User: A histidine on one of the target's helices lies at the heart of this site, ringed by side chains from a nanobody binder. The target is a DUF6843 domain-containing protein from Bacillaceae.

Target sequence: MKKTILALSFALVGCSNNSVTNDIYLIPEDYEGYVYAFYNVKGAPEIKKEGDYKVYLINDEGYYATSTPDMDYGTVTDKYYYIDPNGKRTKIDEECIRGLGTGSLEHDPDGLNKLNIHYTGIEVTKDGCSQIFTESGNGMNHEDLDPVLAEVVKKHYGVELMDSD

Starting binder: QVQLQESGGGLVQPGGSLRLSCAASGFTFSNYRMSWVRQAPGEGREWVSAIKPADGLKYYADSVKGRFTIARDNVKNTLYLLMDSLKSDDTAVYYCARQERDKDTGKNSYIWGQGTQVTVSS

Predicted structure:
């Protein structure tokens, strides 16, 4: 007689998987356009935190670079603020933000210094904020990041990326 | 005169692999950024991967990173997409695309191939 053992598969996720992104974007108050976060960047600082939130201080060129290996995935709980030179934060309406998507890039210019950078992009607008704007953000044009990427790669890897045609 | 012809699609089981090819003619292939874009039934087009002409920098959408590899052969004027660990969500028509940037306006436009069907099903 075979005993049927009813294995109680409690999917006890022993770790409560907080599948939330919890990012704070601090965007210069005069800036609009494309904003990129670059991950796994050699020599860049680790992301700083405020409580459970990772803080991205976007520079005047529209990017933040970090040595942190990759982004967090999950339910988007991100917060967006303009920040002035005195550090005062003003909340950006979520209808002024659209996601551009995420991706990675690989380059091995000399066989010795492989780079593998992950990126995420958003677009912030000061004009035309709407549900239509936010819903139209699913097509990252990877060419638009090229000038910013060239700066990051030159600064951190000492490599001059060539302009694309 | 510009022509892009994709090939190598087919039916494959989940976890399988395929290699797509795109034969290019009618332009100086080595001067252009080339891309793969896919379209699932009833969906819009989804960018998959791109490769720059000069430095060979490779870009991947997050949905395919670590599984797909883009490559080009500038002697054969051929673009490749090596697809590993395929899953049902990869089922789509895959298009080869050439990007052209108007330096006066800064706008990008694409010339598309005819596509090759990839079907991932058990």
């Amino acid at each position: 007689m075979k005993k049927t053992i009813l294995a109680l598969s409690f999917a006890l996720v022993g770790c409560s998987n907080n599948s939330v992104t919890n990012d704070i974007y601090l965007i210069p108050e005069d800036y609009e356009g494309y904003v990129y976060a670059f991950y796994n960047v050699k020599g860049a600082p680790e992301i700083k935190k405020e409580g459970d939130y990772k803080v991205y201080l976007i520079n005047d060129e529209g990017y933040y670079a970090t040595s942190t290996p990759d982004m967090d995935y999950g339910t988007v709980t991100d917060k967006y603020y303009y920040i002035d030179p005195n550090g005062k934060r003003t909340k950006i309406d979520e209808e002024c933000i659209r996601g551009l998507g995420t991706g990675s890039l690989e380059h091995d210019p000399d066989g010795l210094n492989k780079l593998n950078i992950h990126y995420t992009g958003i677009e912030v607008t000061k004009d035309g904020c709407s549900q239509i704007f936010t819903e139209s953000g699913n097509g990252m044009n990877h060419e638009d990041l090229d000038p910013v990427l060239a700066e990051v790669v030159k600064k951190h890897y000492g490599v001059e990326l060539m302009d694309s045609d | 005169q510009v022509q892009l012809q994709e090939s190598g699609g087919g039916l494959v089981q989940p976890g399988g692999s395929l290699r797509l090819s795109c034969a290019a003619s009618g332009f100086t292939f080595s001067n252009y950024r080339m891309s793969w874009v896919r379209q699932a039934p009833g969906e819009g087009r989804e960018w998959v991967s791109a490769i720059k002409p000069a430095d060979g920098l490779k870009y991947y959408a997050d949905s395919v990173k670590g599984r797909f590899t883009i490559a080009r052969d500038n002697v054969k004027n051929t673009l490749y997409l090596l697809m590993d660990s395929l899953k049902s969500d990869d089922t789509a028509v895959y298009y080869c695309a050439r990007q052209e940037r108007d330096k006066d306006t800064g706008k990008n436009s694409y010339i598309w191939g005819q596509g090759t069907q990839v079907t991932v099903s058990s």

How do they meet?

Advisor: Structures and outcomes alike are computed rather than measured, with each effect drawn from comparing predicted interfaces. Numbering runs sequentially along each chain, without an antibody scheme.

That histidine, target His142, touches binder Arg33, Trp47, Ala50 and Tyr59. Nearby, binder Lys58 and Tyr60 pair backbone to backbone with a target strand at Glu106 and Ser104. Each variant is built on the best design so far and compared with it, and only improvements carry forward.

User: What happens to binding with tyrosine in place of the binder's Arg33?

Advisor: Predicted binding increases greatly, so Tyr33 carries forward. In CDR1, the arginine lies against target His142 and Glu143 and forms a salt bridge with Asp146. Tyrosine touches all three and hydrogen-bonds to Asp146. The pose shifts, and binder Gln99 gains a hydrogen bond to target His142. A ring with a polar tip seems to suit this helix better than a flexible positive side chain.

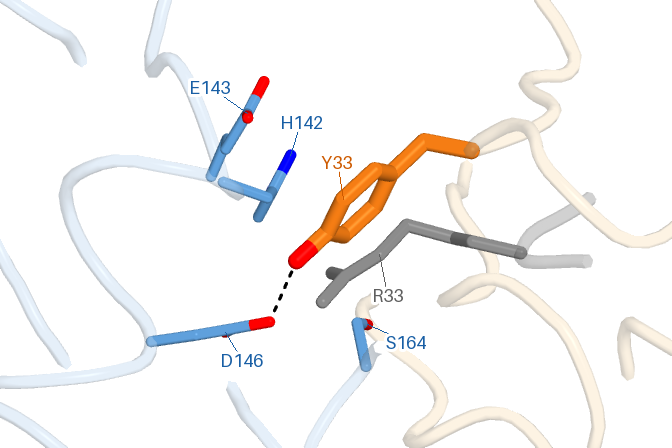
Tyrosine in place of Arg33 near target His142, Glu143 and Asp146, with the old side chain gray, the new one orange and target residues blue. These views use one predicted model apiece and draw its polar contacts as dashes; the text goes by what most predictions agree on, which may be fewer bonds.

User: What would you expect from isoleucine in place of Ala50 and histidine in place of Arg101?

Advisor: Expect much weaker binding, with no reliable pose. Ala50 in CDR2 only grazes target His142, while Arg101 in CDR3 touches target Asn141 and pairs with Asp144. Isoleucine may crowd the site, or the shorter, mostly neutral histidine may forfeit the salt bridge.

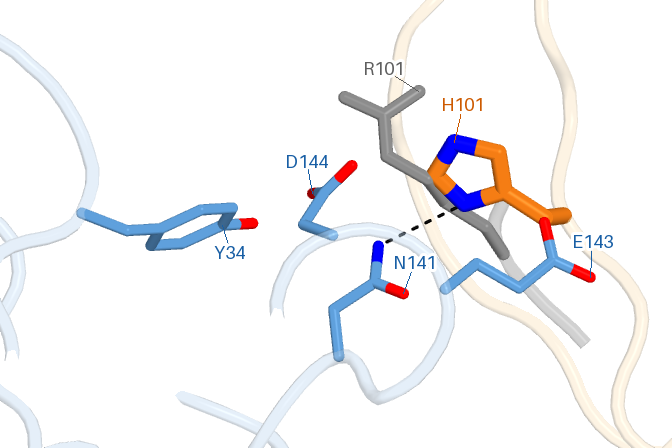
Histidine in place of Arg101, near target Asn141, Glu143 and Asp144.

User: Is arginine in place of Lys58, with threonine in place of Tyr59, deleterious?

Advisor: Yes, it is predicted to be highly deleterious, and the pose becomes uncertain. In CDR2, Lys58 bonds to target Glu106 through its backbone, as arginine also could. Tyr59 rests against target Leu105, Tyr119 and His142 and hydrogen-bonds to Asp146. Threonine is probably too short to span these, though either substitution could contribute.

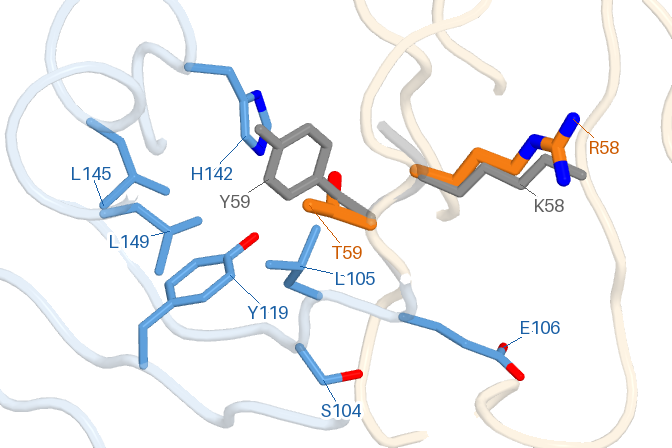
Arginine in place of Lys58 and threonine in place of Tyr59, laid onto the earlier pose near target Leu105, Glu106 and His142.

User: Would threonine in place of Tyr59, with valine in place of Tyr110, hurt the binder's grip?

Advisor: Yes, the modelled grip weakens sharply, leaving no clear placement. Tyr110 in CDR3 only brushes target Phe10, so suspicion falls on losing the Tyr59 ring, a change shared with the previous variant.

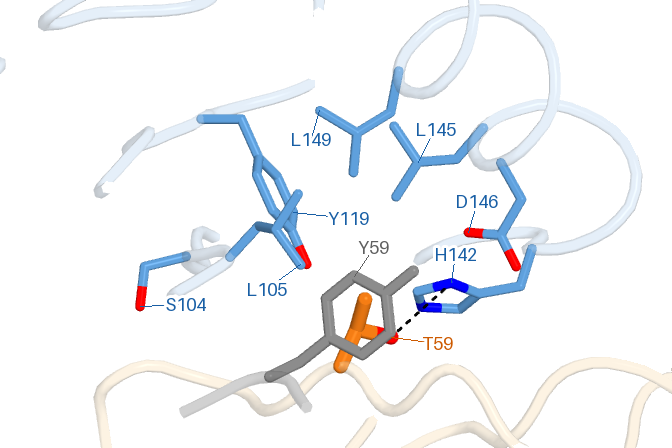
Threonine in place of Tyr59, near target Leu105, Tyr119, His142 and Asp146.

User: Is isoleucine in place of Asp55, with histidine in place of Asn108, a gain or a loss?

Advisor: Seemingly a large loss in predicted binding, without a dependable pose. Asp55 in CDR2 has no lasting contact here. Asn108 in CDR3 hydrogen-bonds to target Asn141 and the backbone of Asn138, Gly139 and Met140. Its small amide may fit that loop in a way a histidine ring cannot.

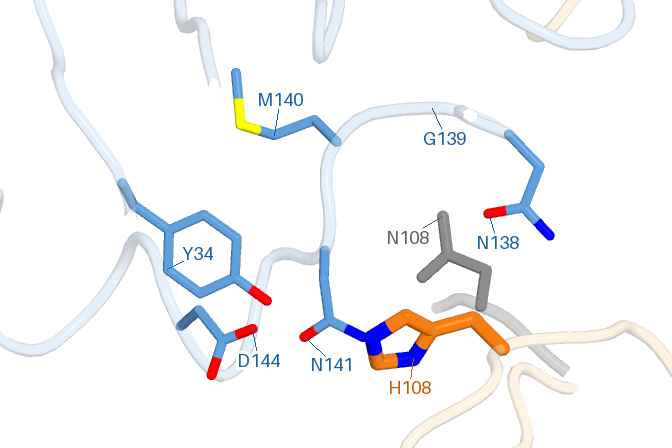
Histidine in place of Asn108, laid onto the earlier pose beside target Asn138 through Asn141.

User: Would isoleucine in place of Leu57 and arginine in place of Lys107 compromise the hold?

Advisor: Unlikely; the predicted hold tightens, and both carry forward. In CDR2, isoleucine keeps leucine's contacts with target Leu105 and His107 but loses Leu161. In CDR3, arginine keeps lysine's contact with target Asn138 and adds Ser136, while approaching the like-charged Arg98. The pose also shifts, and these mixed changes do not clearly explain the gain.

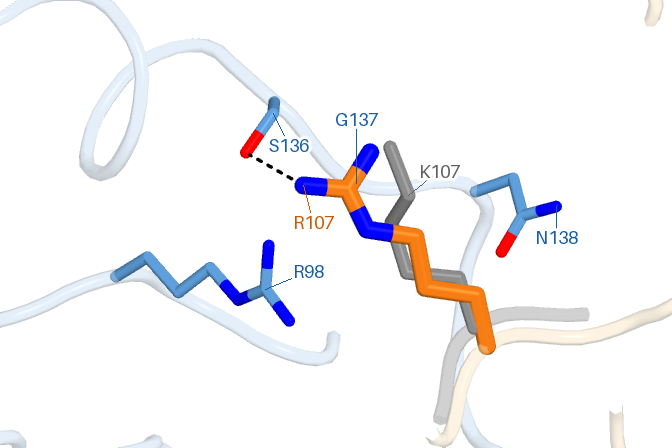
Arginine in place of Lys107, near target Arg98, Ser136 and Asn138.

User: What happens with arginine in place of Gln99?

Advisor: Computed binding decreases greatly. This CDR3 residue trades its hydrogen bond to target His142 for one to the backbone of Met140. Binder Gly106, Arg107 and Asn108 each lose a contact too, suggesting that the longer side chain unsettles the rest of CDR3.

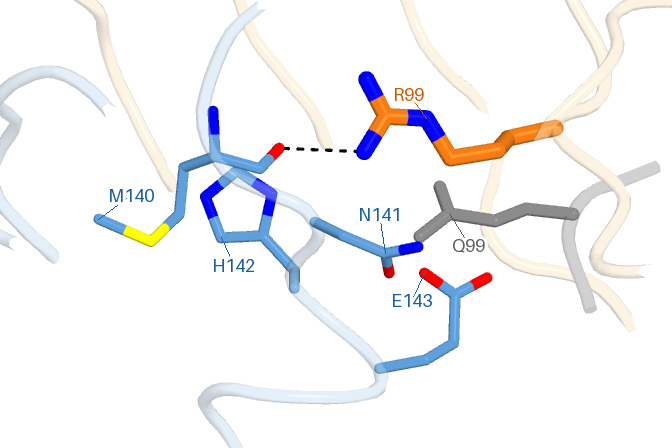
Arginine in place of Gln99, near target Met140 and His142.

User: What would you expect from leucine in place of Lys52 and alanine in place of Gly56?

Advisor: Expect far weaker binding and an unresolved pose. In CDR2, Lys52 forms a salt bridge with target Asp146, and Gly56 skims target His107. A greasy leucine may sit poorly beside the aspartate, or the loop may need glycine's flexibility.

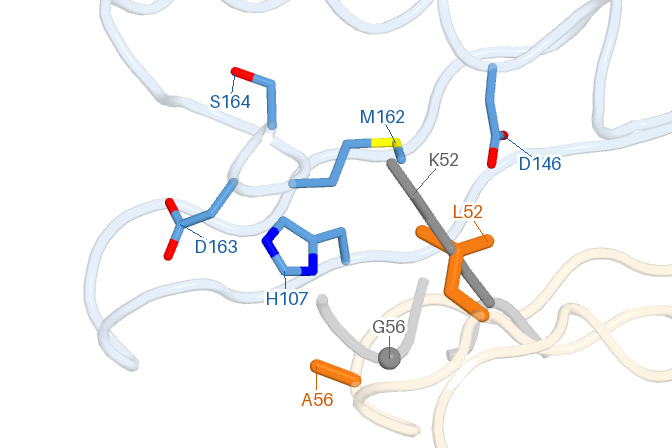
Leucine in place of Lys52 and alanine in place of Gly56, near target His107 and Asp146.

User: Is tyrosine in place of Lys58, with aspartate in place of Arg107, deleterious?

Advisor: Yes, severely so in the prediction. Tyr58 keeps the backbone bond to target Glu106. Asp107 gains a salt bridge with target Arg98, but nears the negative Glu123 and exchanges contacts with Ser136 and Asn138 for Gly137. Binder Ile57 also leaves target Leu105. One attractive charge pair apparently cannot offset the rest, though neither substitution is isolated.

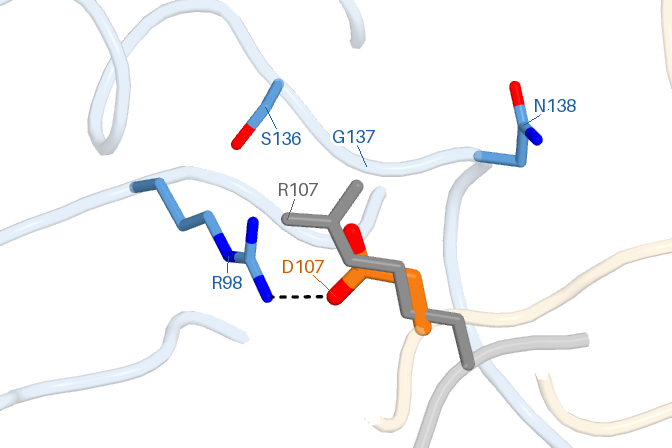
Aspartate in place of Arg107, near target Arg98 and Gly137.

User: Would serine in place of Phe29 and arginine in place of Tyr33 hurt the grip?

Advisor: Yes, predicted binding weakens greatly, and no trustworthy pose emerges. Arginine removes the ring lying against target His142, Glu143 and Asp146, reversing an earlier gain. Phe29 makes no consistent target contact, but may support CDR1 from within.

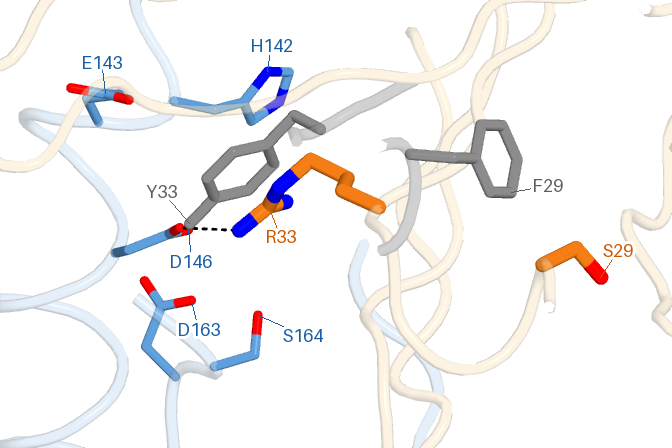
Serine in place of Phe29 and arginine in place of Tyr33, with target His142, Glu143 and Asp146.

User: Is serine in place of Asp55, with histidine in place of Asn108, a gain or a loss?

Advisor: A large computed loss, with the binder's placement in doubt. Asp55 hardly reaches target His107, whereas Asn108 bonds along the target loop from Asn138 to Asn141. His108 fares badly with either a greasy or a polar residue at 55, which points toward the lost amide without excluding a role for Asp55.

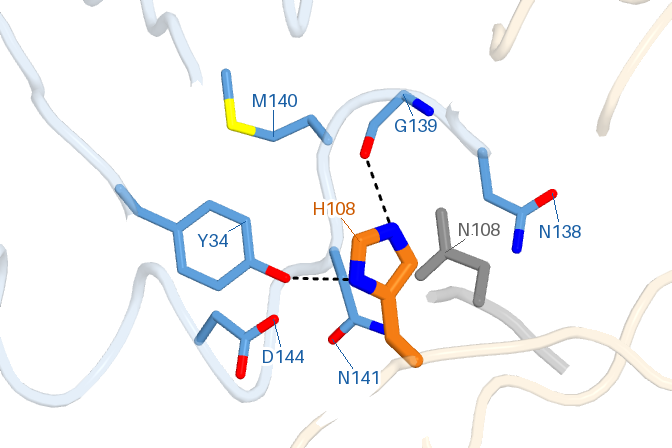
Histidine in place of Asn108, beside target Asn138 through Asn141.

User: Would proline in place of Tyr59 and aspartate in place of Glu100 compromise the hold?

Advisor: Yes, the modelled hold is badly compromised and the pose unclear. Glu100 in CDR3 only lightly meets target Asn141 and Glu143. Proline is the likelier cause, since it removes tyrosine's ring and hydroxyl and could distort the neighboring backbone pairing.

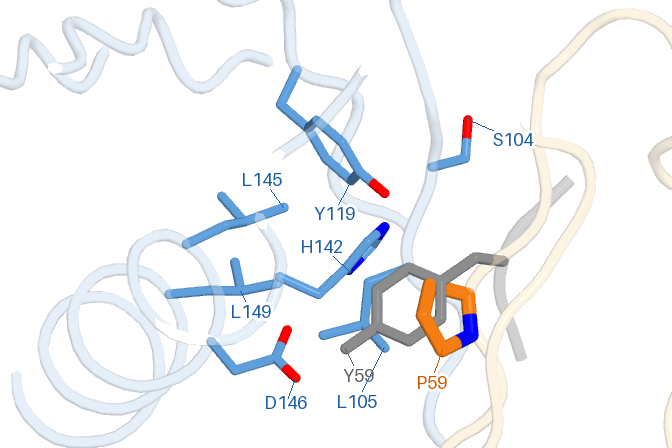
Proline in place of Tyr59, near target Leu105, His142 and Asp146.

User: What happens with glutamate in place of Asp55 and tyrosine in place of Arg101?

Advisor: Predicted binding decreases steeply, with no settled pose. Glutamate preserves the charge at a marginal contact. Arg101, however, touches target Asn141, bonds through its backbone to Glu143 and forms a salt bridge with Asp144. Tyrosine cannot supply that positive charge, which plausibly matters more.

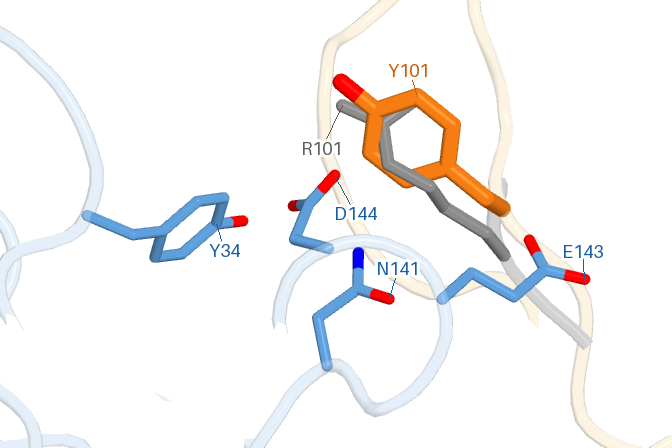
Tyrosine in place of Arg101, near target Asn141, Glu143 and Asp144.

User: What would you expect from glutamine in place of Tyr59 alone?

Advisor: Expect much weaker binding, again without a reliable pose. This variant isolates Tyr59, which nestles among target Leu105, Tyr119, His142 and Leu145 while bonding to Asp146. Glutamine can also form hydrogen bonds, so the broad aromatic surface is probably what this largely nonpolar patch needs.

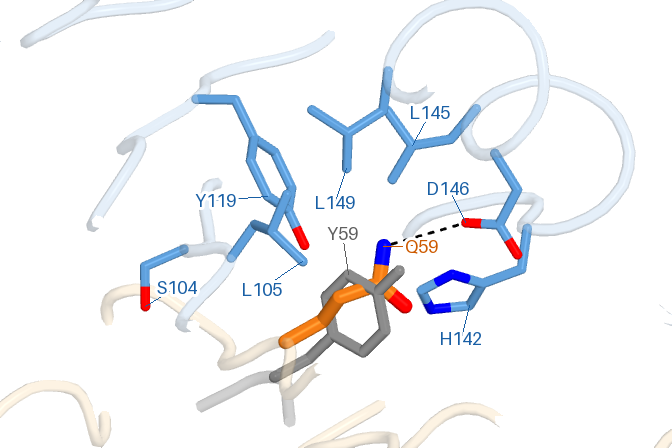
Glutamine in place of Tyr59, near target Leu105, Tyr119, His142 and Leu145.

User: Is arginine in place of both Tyr33 and Lys52 deleterious?

Advisor: Yes, strongly deleterious to modelled binding. Both arginines form salt bridges with target Asp146, but neither packs against it as the old side chains do. Binder Arg101 also loses contact with target Asn141. Close fit seems to count for more here than added charge.

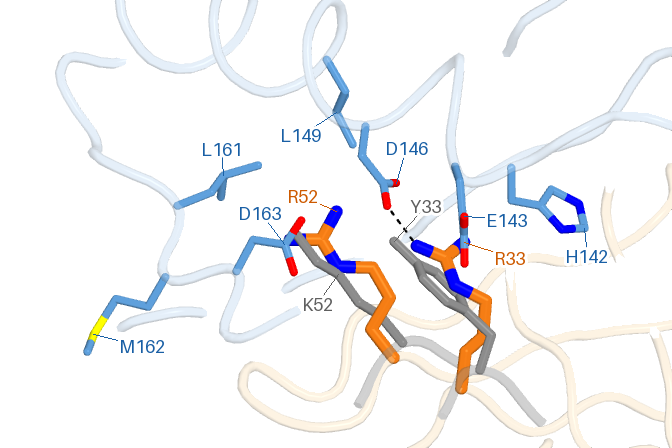
Arginine in place of both Tyr33 and Lys52, near target His142, Glu143 and Asp146.

User: Would serine in place of Lys52 and lysine in place of Arg107 hurt the grip?

Advisor: No, the predicted grip improves, and both carry forward. Ser52 gives up the salt bridge and scarcely meets target Asp146. The restored Lys107 keeps contact with target Asn138, hydrogen-bonds to the backbone of Ser136 and avoids the close approach to Arg98. Reduced repulsion may help, but the credit cannot be divided.

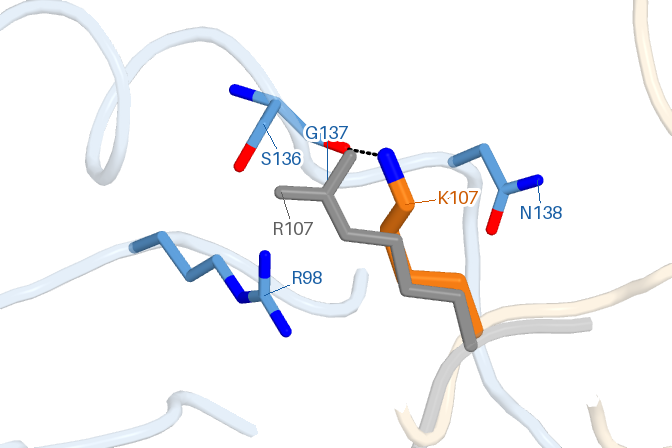
Lysine in place of Arg107, near target Arg98, Ser136 and Asn138.

User: Is asparagine in place of Lys58 a gain or a loss?

Advisor: Seemingly a large loss in computed binding. The backbone bond to target Glu106 survives, so the local contact does not explain it. Farther away, binder Arg101 loses contacts with target Asn141, Glu143 and Asp144, which suggests an indirect effect.

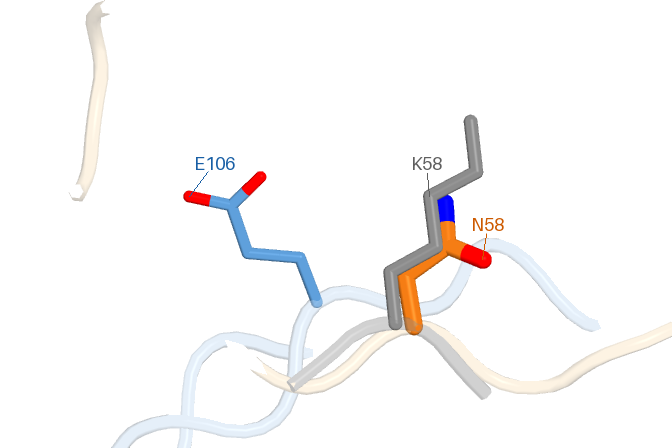
Asparagine in place of Lys58, beside target Glu106.

User: Which design is best overall?

Advisor: The one with tyrosine in place of Arg33, serine in place of Lys52 and isoleucine in place of Leu57. It is predicted to bind far better than the start, with a confidently modelled interface.

Its sequence: QVQLQESGGGLVQPGGSLRLSCAASGFTFSNYYMSWVRQAPGEGREWVSAISPADGIKYYADSVKGRFTIARDNVKNTLYLLMDSLKSDDTAVYYCARQERDKDTGKNSYIWGQGTQVTVSS

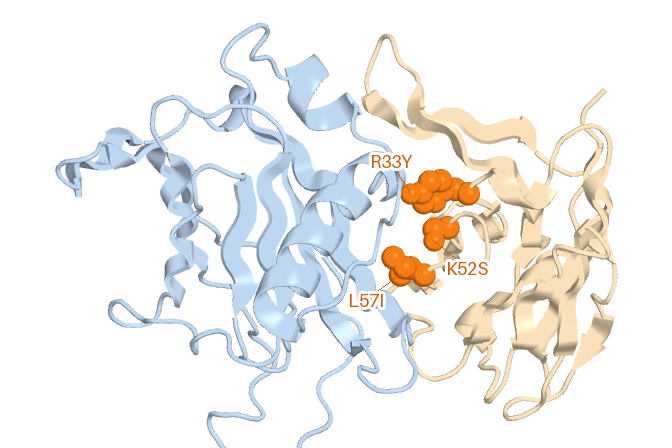
The whole final complex, with the target pale blue, the binder pale orange and side chains that differ from the start as orange spheres.

User: What does this target want from a binder?

Advisor: The predictions favor tyrosines at binder positions 33 and 59, each resting on target His142 and hydrogen-bonding to Asp146. In CDR3, they favor Gln99's amide for target His142, Arg101's positive charge for target Asp144, and Asn108's compact amide for the target loop around Asn138. The evidence for Arg101 and Asn108 comes only from paired substitutions.

Along the target strand, they favor a branched nonpolar residue at binder position 57 and backbone pairing through Lys58 and Tyr60, with the lysine retained. A small serine at 52 and lysine at 107 are favored together. They argue against removing either tyrosine ring at 33 or 59, putting arginine at 99, or adding a salt bridge at the expense of close packing.